The surface this nanobody covers on its target, a DUF4222 domain-containing protein, spans several short strands, their connecting loops and a neighboring helical region, mixing hydrophobic and charged side chains.

Target sequence: MFALIQRGQIYTDRAGYPVVITRSTEHSVFFRRMDGHSGRVRISEFNNQFEHIDHQEYRQILAETEQEAHLKKLRAMKRK

Starting nanobody: QVQLQESGGGLEQPGGSLRLSCATSGVTGIELLTGWYRQAPGKQRELVATFFLGVRPFYADFVEGRFTISRDNAKNTVYLQMNGLRPEDTAVYYCHALVIDRETGDINDYWGQGTQVTVSS

Folding the sequences together gives this model.
């Protein structure tokens, strides 16, 4: 349903990098990447390339991921 | 109203270091991105480093590990630690914030006035 893709929503690409939706039409979804560049994808292909995420949920996931990476570094140092 | 104020620019020798600061105020939406762009004379403005949602850093390829972005949330300040400076880093450095209105989804870019970084032999 085209109404589910709205300006201001955050999606992640297949590599896990975020994009913010800047405009959607019945044919295309426009977005902005972390590097500052704008992008466009056909609406029929959007769900194959991007996954929606809530702002607070994404923030929580990133914080948990950084904590686990830190713990892995500490464990690796102790094993030496 | 959103305001961004940069400081910390200046003149350095190749191999030297500078730390840029950007204090933010007046933000009433979601700070999706907060970071640094630069613009050298005759060139397009380009991303240097940014935080996504204040957590995930992203660096342009030319940084090559020389710069580190960090944030002090209590002070609403973002820093760019610049080490191993090269003449090619000479540019005006701009603080940037992308803010999303929670209610409308409106997306606004905000820019500081810029701080000059000059690296000369």
């Amino acid at each position: 349903m085209f109404a589910l893709i709205q300006r201001g929503q955050i999606y992640t690409d297949r590599a896990g990098y975020p994009v913010v939706i800047t405009r959607s039409t019945e044919h295309s979804v426009f977005f902005r990447r972390m590097d500052g560049h704008s992008g466009r994808v056909r609406i029929s292909e959007f769900n194959n390339q991007f996954e929606h995420i809530d702002h607070q949920e994404y923030r929580q996931i990133l914080a948990e991921t950084e904590q686990e990476a830190h713990l892995k570094k500490l464990r690796a140092m102790k094993r030496k | 109203q959103v305001q961004l104020q940069e400081s910390g620019g200046g003149l350095e020798q190749p191999g030297g270091s500078l730390r840029l600061s950007c204090a933010t105020s007046g933000v009433t939406g979601i700070e999706l991105l907060t970071g640094w762009y630069r613009q050298a004379p005759g060139k397009q403005r380009e991303l240097v480093a940014t935080f996504f949602l204040g957590v995930r850093p992203f660096y342009a390829d030319f940084v090559e590990g020389r710069f580190t972005i960090s944030r002090d949330n209590a002070k609403n300040t973002v820093y760019l630690q610049m080490n191993g400076l090269r003449p090619e880093d000479t540019a005006v450095y701009y603080c940037h914030a992308l803010v999303i209105d929670r209610e409308t989804g409106d997306i606004n870019d905000y820019w500081g006035q810029g701080t000059q970084v000059t690296v000369s032999s």

Numbering runs sequentially along each chain, not by an antibody scheme. Every structure and binding outcome here is a prediction from a modeled interface, not a measurement. Mutations are always in the binder, and each design is compared with the template, the best design so far.

## Position 56

R56K shortens a basic residue in CDR2, whose contacts are unknown because the starting binder cannot be placed reliably. Is that good or bad for predicted binding?

Neither. The variant's placement is just as uncertain, and the template stays.

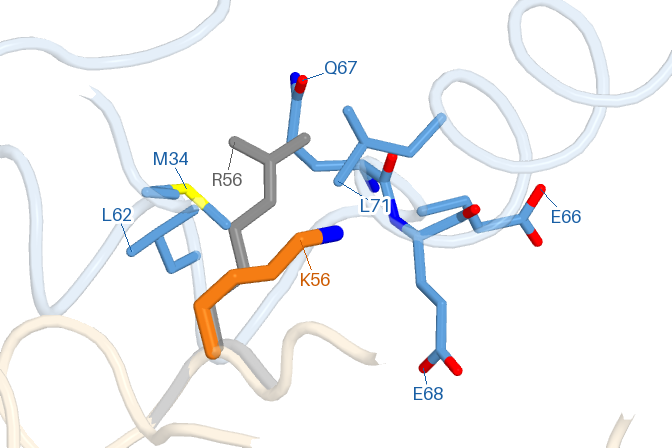
R56K overlaid near target Met34 and Leu62, with the old side chain gray, the new one orange and target residues blue. The close-ups each come from a single predicted structure, whose polar contacts are dashed; the text counts only contacts that most of the models share.

## Position 100

Suppose I100Q replaces CDR3's Ile100, whose contacts are likewise unknown, with a polar residue. Would the modeled binder be poorer?

No, better. A credible pose emerges, with Gln100 hydrogen-bonding to the backbone of target Arg7. Its amide may supply an anchor that isoleucine cannot. I100Q enters the template.

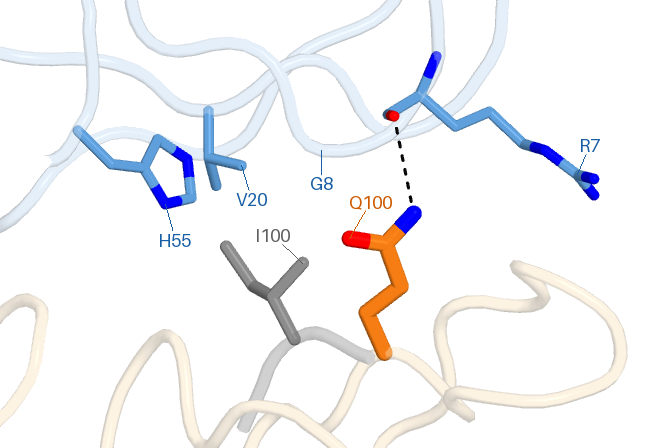
I100Q near target Arg7 and Gly8.

## Positions 52 and 105

F52Y+G105L changes Phe52, which lies against target Ile10, Pro18, Val19, Val20, Met34 and Tyr58, and Gly105, which grazes target Arg7. Does the variant lose predicted affinity?

Yes, and its pose becomes uncertain. The hydroxyl may fit poorly, or leucine may crowd the CDR3 loop; the pair cannot tell us which.

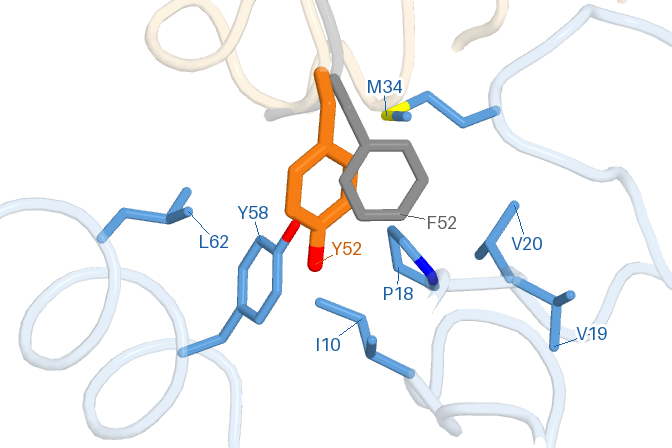
F52Y overlaid among target Pro18, Val19, Val20 and Met34.

## Positions 107 and 109

I107R+D109G alters CDR3, where Ile107 rests on target Arg7 and Thr22, and Asp109 forms a salt bridge with target Arg32. Good or bad for modeled binding?

Very bad, with no dependable pose. Adding a positive charge and removing a negative one probably both suit these arginines poorly.

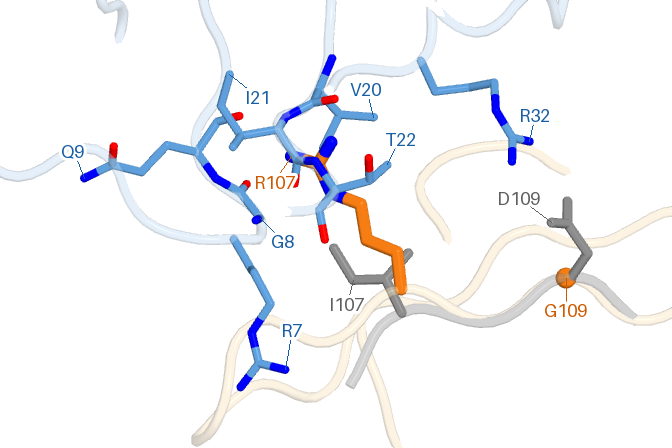
I107R+D109G overlaid near target Arg7, Thr22 and Arg32.

## Position 100 again

Suppose Q100L replaces the glutamine bonded to the backbone of target Arg7. Would predicted binding be poorer?

Yes, and the placement turns doubtful. Leucine, like the original isoleucine, has no side-chain hydrogen-bonding group, which suggests that this position needs one.

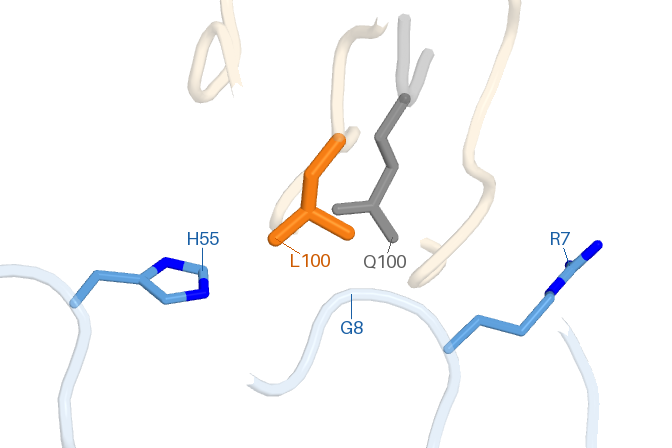
Q100L near target Arg7 and Gly8.

## Position 98

L98N puts a small amide where CDR3's Leu98 leans on target Arg32. Is predicted affinity lost?

Yes, a great deal, along with any reliable pose. Arginine has a hydrocarbon stem beneath its charged tip, and leucine likely covers it better than asparagine can.

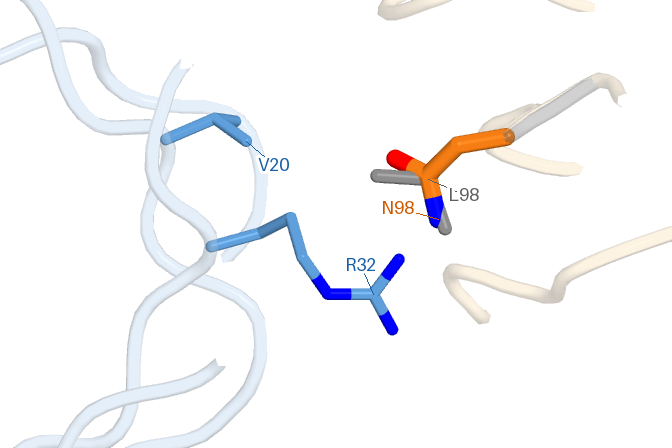
L98N overlaid near target Val20 and Arg32.

## Positions 53 and 56

L53K+R56K places lysines in CDR2. Leu53 touches target Ile10 and Tyr58, and its backbone bonds to target Arg59. Arg56 lies against target Met34 and Leu62 and hydrogen-bonds to target Tyr58. Good or bad for computed binding?

Bad, and the pose is no longer trustworthy. A charge in Leu53's hydrophobic surroundings is a plausible cause, though it is not tested alone.

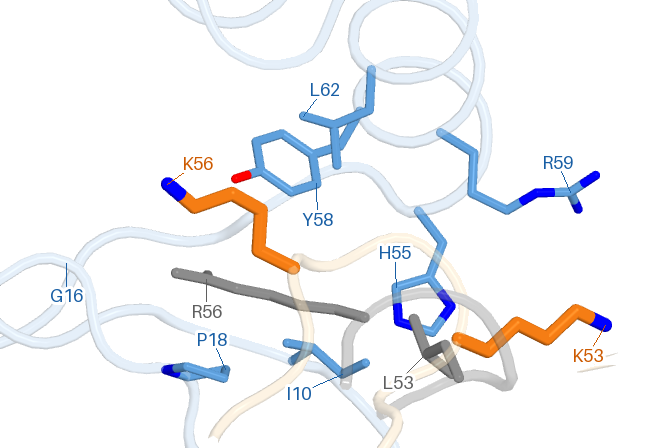
L53K+R56K near target Ile10, Tyr58, Arg59 and Leu62.

## Another residue at 56

Suppose R56L alone replaces the arginine that contacts target Met34, Leu62 and Tyr58. Would the modeled binder be poorer?

No, about as good as before. Leu56 gives up the hydrogen bond but nestles against target Pro18, Met34 and Leu62, so packing perhaps compensates. The template keeps arginine.

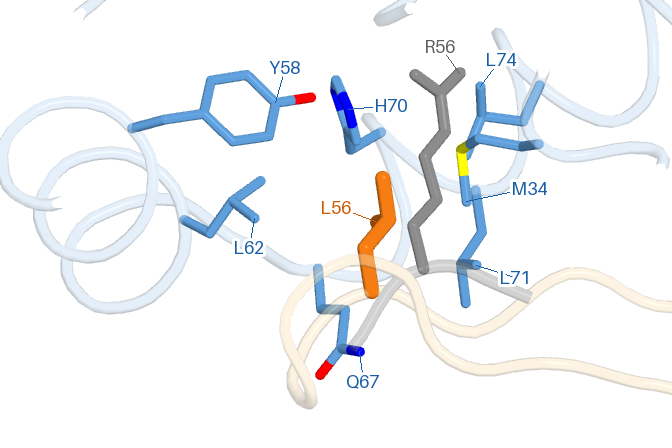
R56L near target Met34, Tyr58 and Leu62.

## Positions 33 and 109

L33Q+D109Y changes CDR1's Leu33, which presses on target Arg32, and Asp109, that arginine's salt-bridge partner. Does predicted affinity fall?

Yes, sharply, leaving no convincing pose. Losing both nonpolar cover and charge pairing around this arginine may explain it, but their shares are unknown.

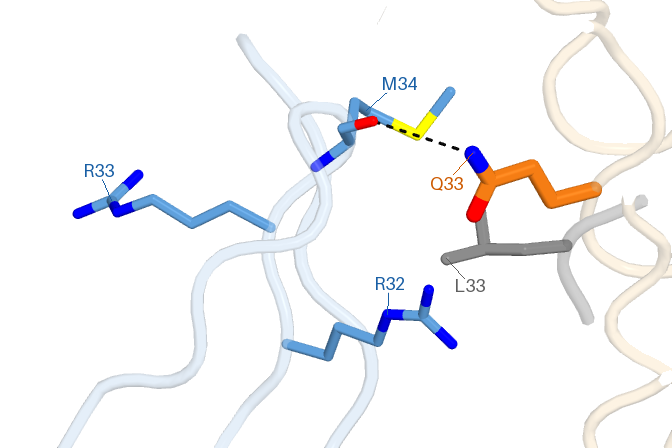
L33Q near target Arg32, Arg33 and Met34.

## Positions 56 and 57

R56L+P57I replaces Arg56, still against target Met34, Leu62 and Tyr58, and Pro57, which has no lasting target contact. Good or bad for predicted binding?

Good. Leu56 again meets target Pro18, Met34 and Leu62, while Ile57 brushes target Met34. Since R56L alone is neutral, P57I appears to make the difference, perhaps by freeing the backbone from proline's constraint. Both mutations are carried forward.

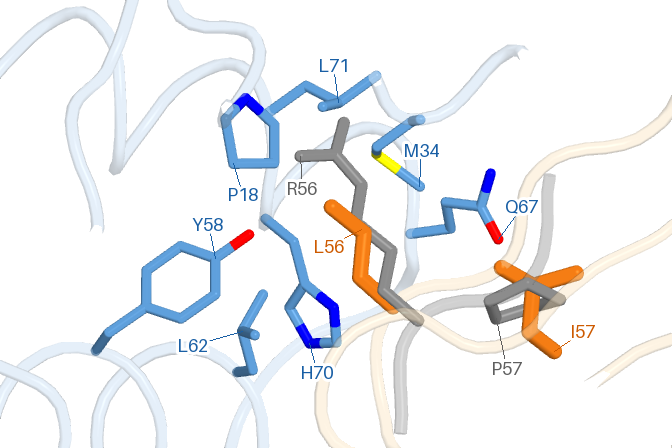
R56L+P57I near target Pro18, Met34 and Leu62.

## Positions 50 and 98

Suppose T50I+L98R replaces Thr50, which just reaches target Met34, and Leu98, which rests on target Arg32. Would modeled binding be poorer?

Yes, far poorer, and the binder cannot be placed with confidence. Repulsion between the arginines is plausible and fits the earlier hint that position 98 prefers a nonpolar residue, though T50I may contribute.

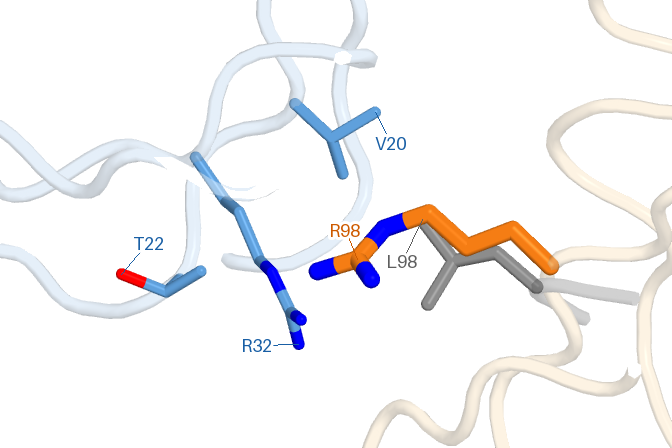
L98R near target Val20, Thr22 and Arg32.

## Position 58

F58H changes the CDR2 ring lying against target Met34 and Asp35. Does the variant lose predicted affinity?

No, it is roughly preserved. His58 touches the same residues, so either flat ring seems adequate. The template retains phenylalanine.

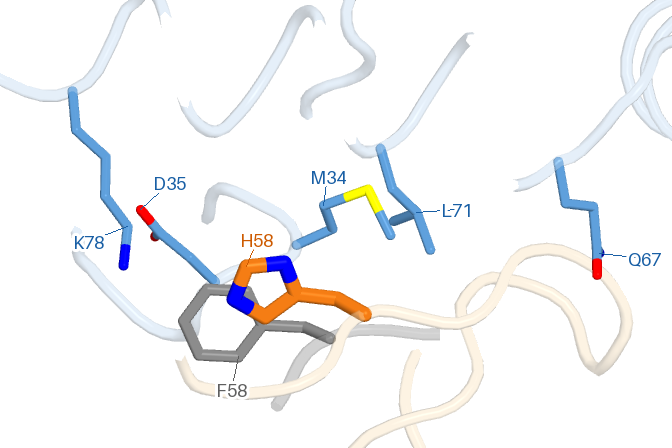
F58H near target Met34 and Asp35.

## Position 33

L33M replaces Leu33, which in the current template only skims target Arg32 and Arg33. Good or bad for computed binding?

Good. Met33 settles against target Arg32, probably helped by its longer, flexible chain. Binder Phe52 also trades target Ile10 and Tyr58 for Val19, Arg32 and Arg33, while binder Leu53 stops packing against target Arg59. L33M joins the template.

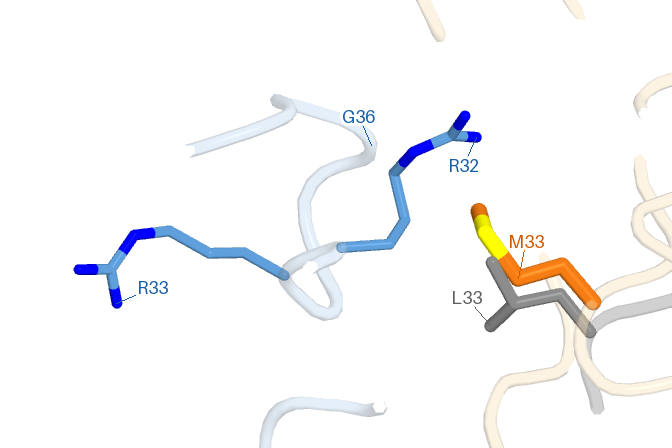
L33M near target Arg32, Arg33 and Gly36.

## Positions 54 and 57

Suppose G54T+I57F enlarges Gly54, in slight contact with target Tyr58, and Ile57, whose backbone now bonds to target Gln67. Would the predicted binder be poorer?

Yes, much poorer. Thr54 hydrogen-bonds to target Arg59 and Phe57 meets target Pro18, Met34 and Leu62, but the pose shifts. Binder Met33 and Phe52 both leave target Arg32, so the new contacts may come at the expense of more valuable ones.

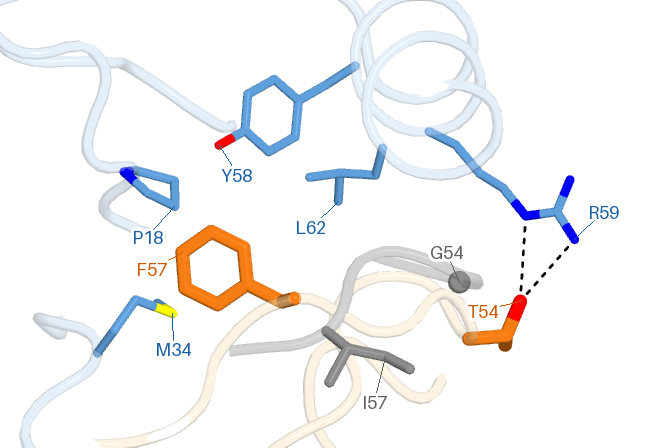
G54T+I57F overlaid near target Pro18, Met34, Tyr58 and Arg59.

## Positions 104 and 109

T104A+D109E changes Thr104, whose backbone bonds to target Arg7, and Asp109, paired with target Arg32. Is modeled affinity lost?

Yes. Yet Ala104 keeps the backbone bond and Glu109 keeps the salt bridge, so the contacts do not explain the decline.

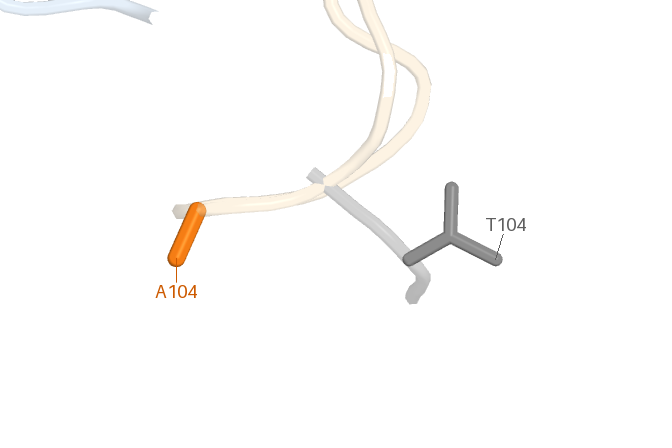
T104A overlaid, with no target residue close enough to be drawn.

## Positions 31 and 52

E31I+F52Y changes CDR1's Glu31, which makes no consistent target contact, and Phe52, now against target Pro18, Val19, Val20, Arg32, Arg33 and Met34. Good or bad for predicted binding?

Good, and both mutations enter the template. Ile31 has no stable contact either, while Tyr52 hydrogen-bonds to the backbone of target Pro18, Val20 and Arg32 and stays against Pro18, Arg33 and Met34. The hydroxyl is a likely contributor, though it is not isolated. The earlier loss with F52Y may therefore reflect G105L or the different template.

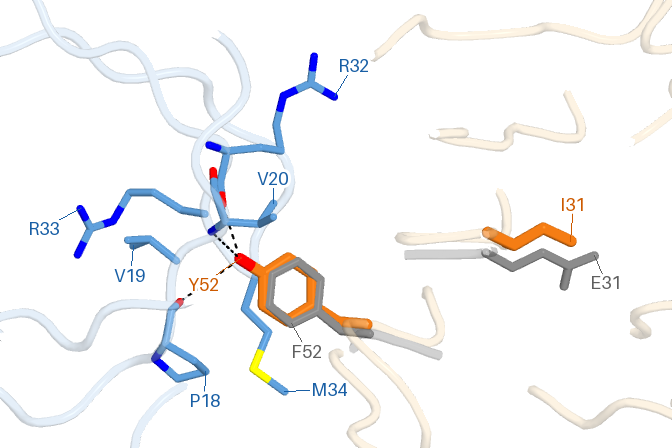
E31I+F52Y near target Pro18, Val20, Arg32 and Met34.

## Position 52 again

Suppose Y52K replaces the tyrosine that bonds to the target backbone and lies against target Pro18, Arg33 and Met34. Would modeled binding be poorer?

Yes, by a wide margin, with no credible pose. Lysine lacks the ring and brings a positive charge near target arginines, both probably unwelcome.

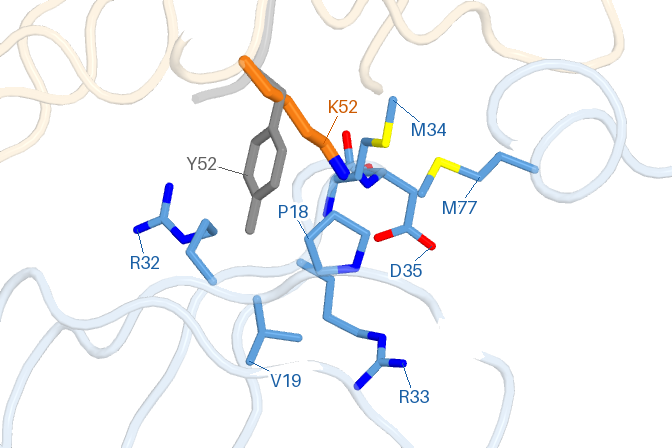
Y52K overlaid near target Pro18, Arg32, Arg33 and Met34.

## Position 57

I57P restores proline where Ile57 lightly touches target Met34. Does predicted affinity drop?

Yes. Pro57 makes no steady contact, and binder Leu56 loses target His70. Isoleucine may therefore help mainly by letting the loop position its neighbor.

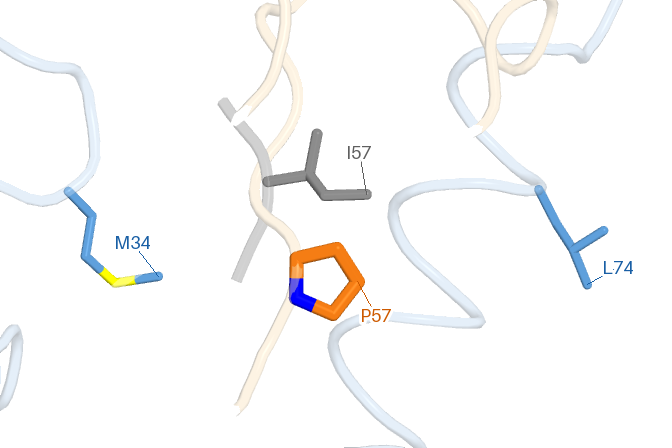
I57P near target Met34 and Leu74.

## What this target wants

The best design is the template obtained with E31I+F52Y. It carries E31I+L33M+F52Y+R56L+P57I+I100Q, has a confidently modeled interface and is predicted to bind far better than the start.

Final nanobody: QVQLQESGGGLEQPGGSLRLSCATSGVTGIILMTGWYRQAPGKQRELVATFYLGVLIFYADFVEGRFTISRDNAKNTVYLQMNGLRPEDTAVYYCHALVQDRETGDINDYWGQGTQVTVSS

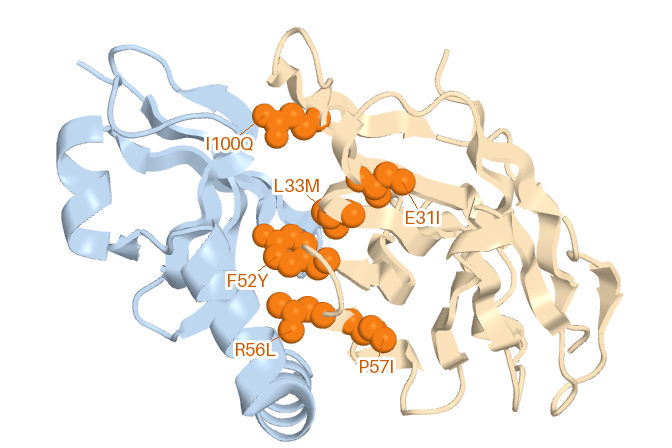
The whole final complex, with the target pale blue, the binder pale orange and side chains that differ from the start as orange spheres.

Around target Arg7, the predictions favor a hydrogen-bonding side chain at binder position 100, supported by backbone bonds from Thr104 and Gly105, a salt bridge from Asp106 and packing from Ile107. Around target Arg32, they favor nonpolar cover from binder Met33 and Leu98, with Asp109 pairing the charge.

In CDR2, they favor an aromatic residue at 52, with tyrosine able to reach the target backbone. Binder Leu53, Val55 and Leu56 cover the hydrophobic patch that includes target Ile10, Met34, Tyr58 and Leu62. Isoleucine is preferred to proline at 57, while 58 accepts phenylalanine or histidine.

The predictions argue against new positive charges at binder positions 52, 53, 98 and 107, aliphatic residues at 100, asparagine at 98 and added bulk at 54 and 57 together. Every design that replaces Asp109 also fares worse, although that warning, like those for 53, 107 and a charge at 98, rests only on paired mutations.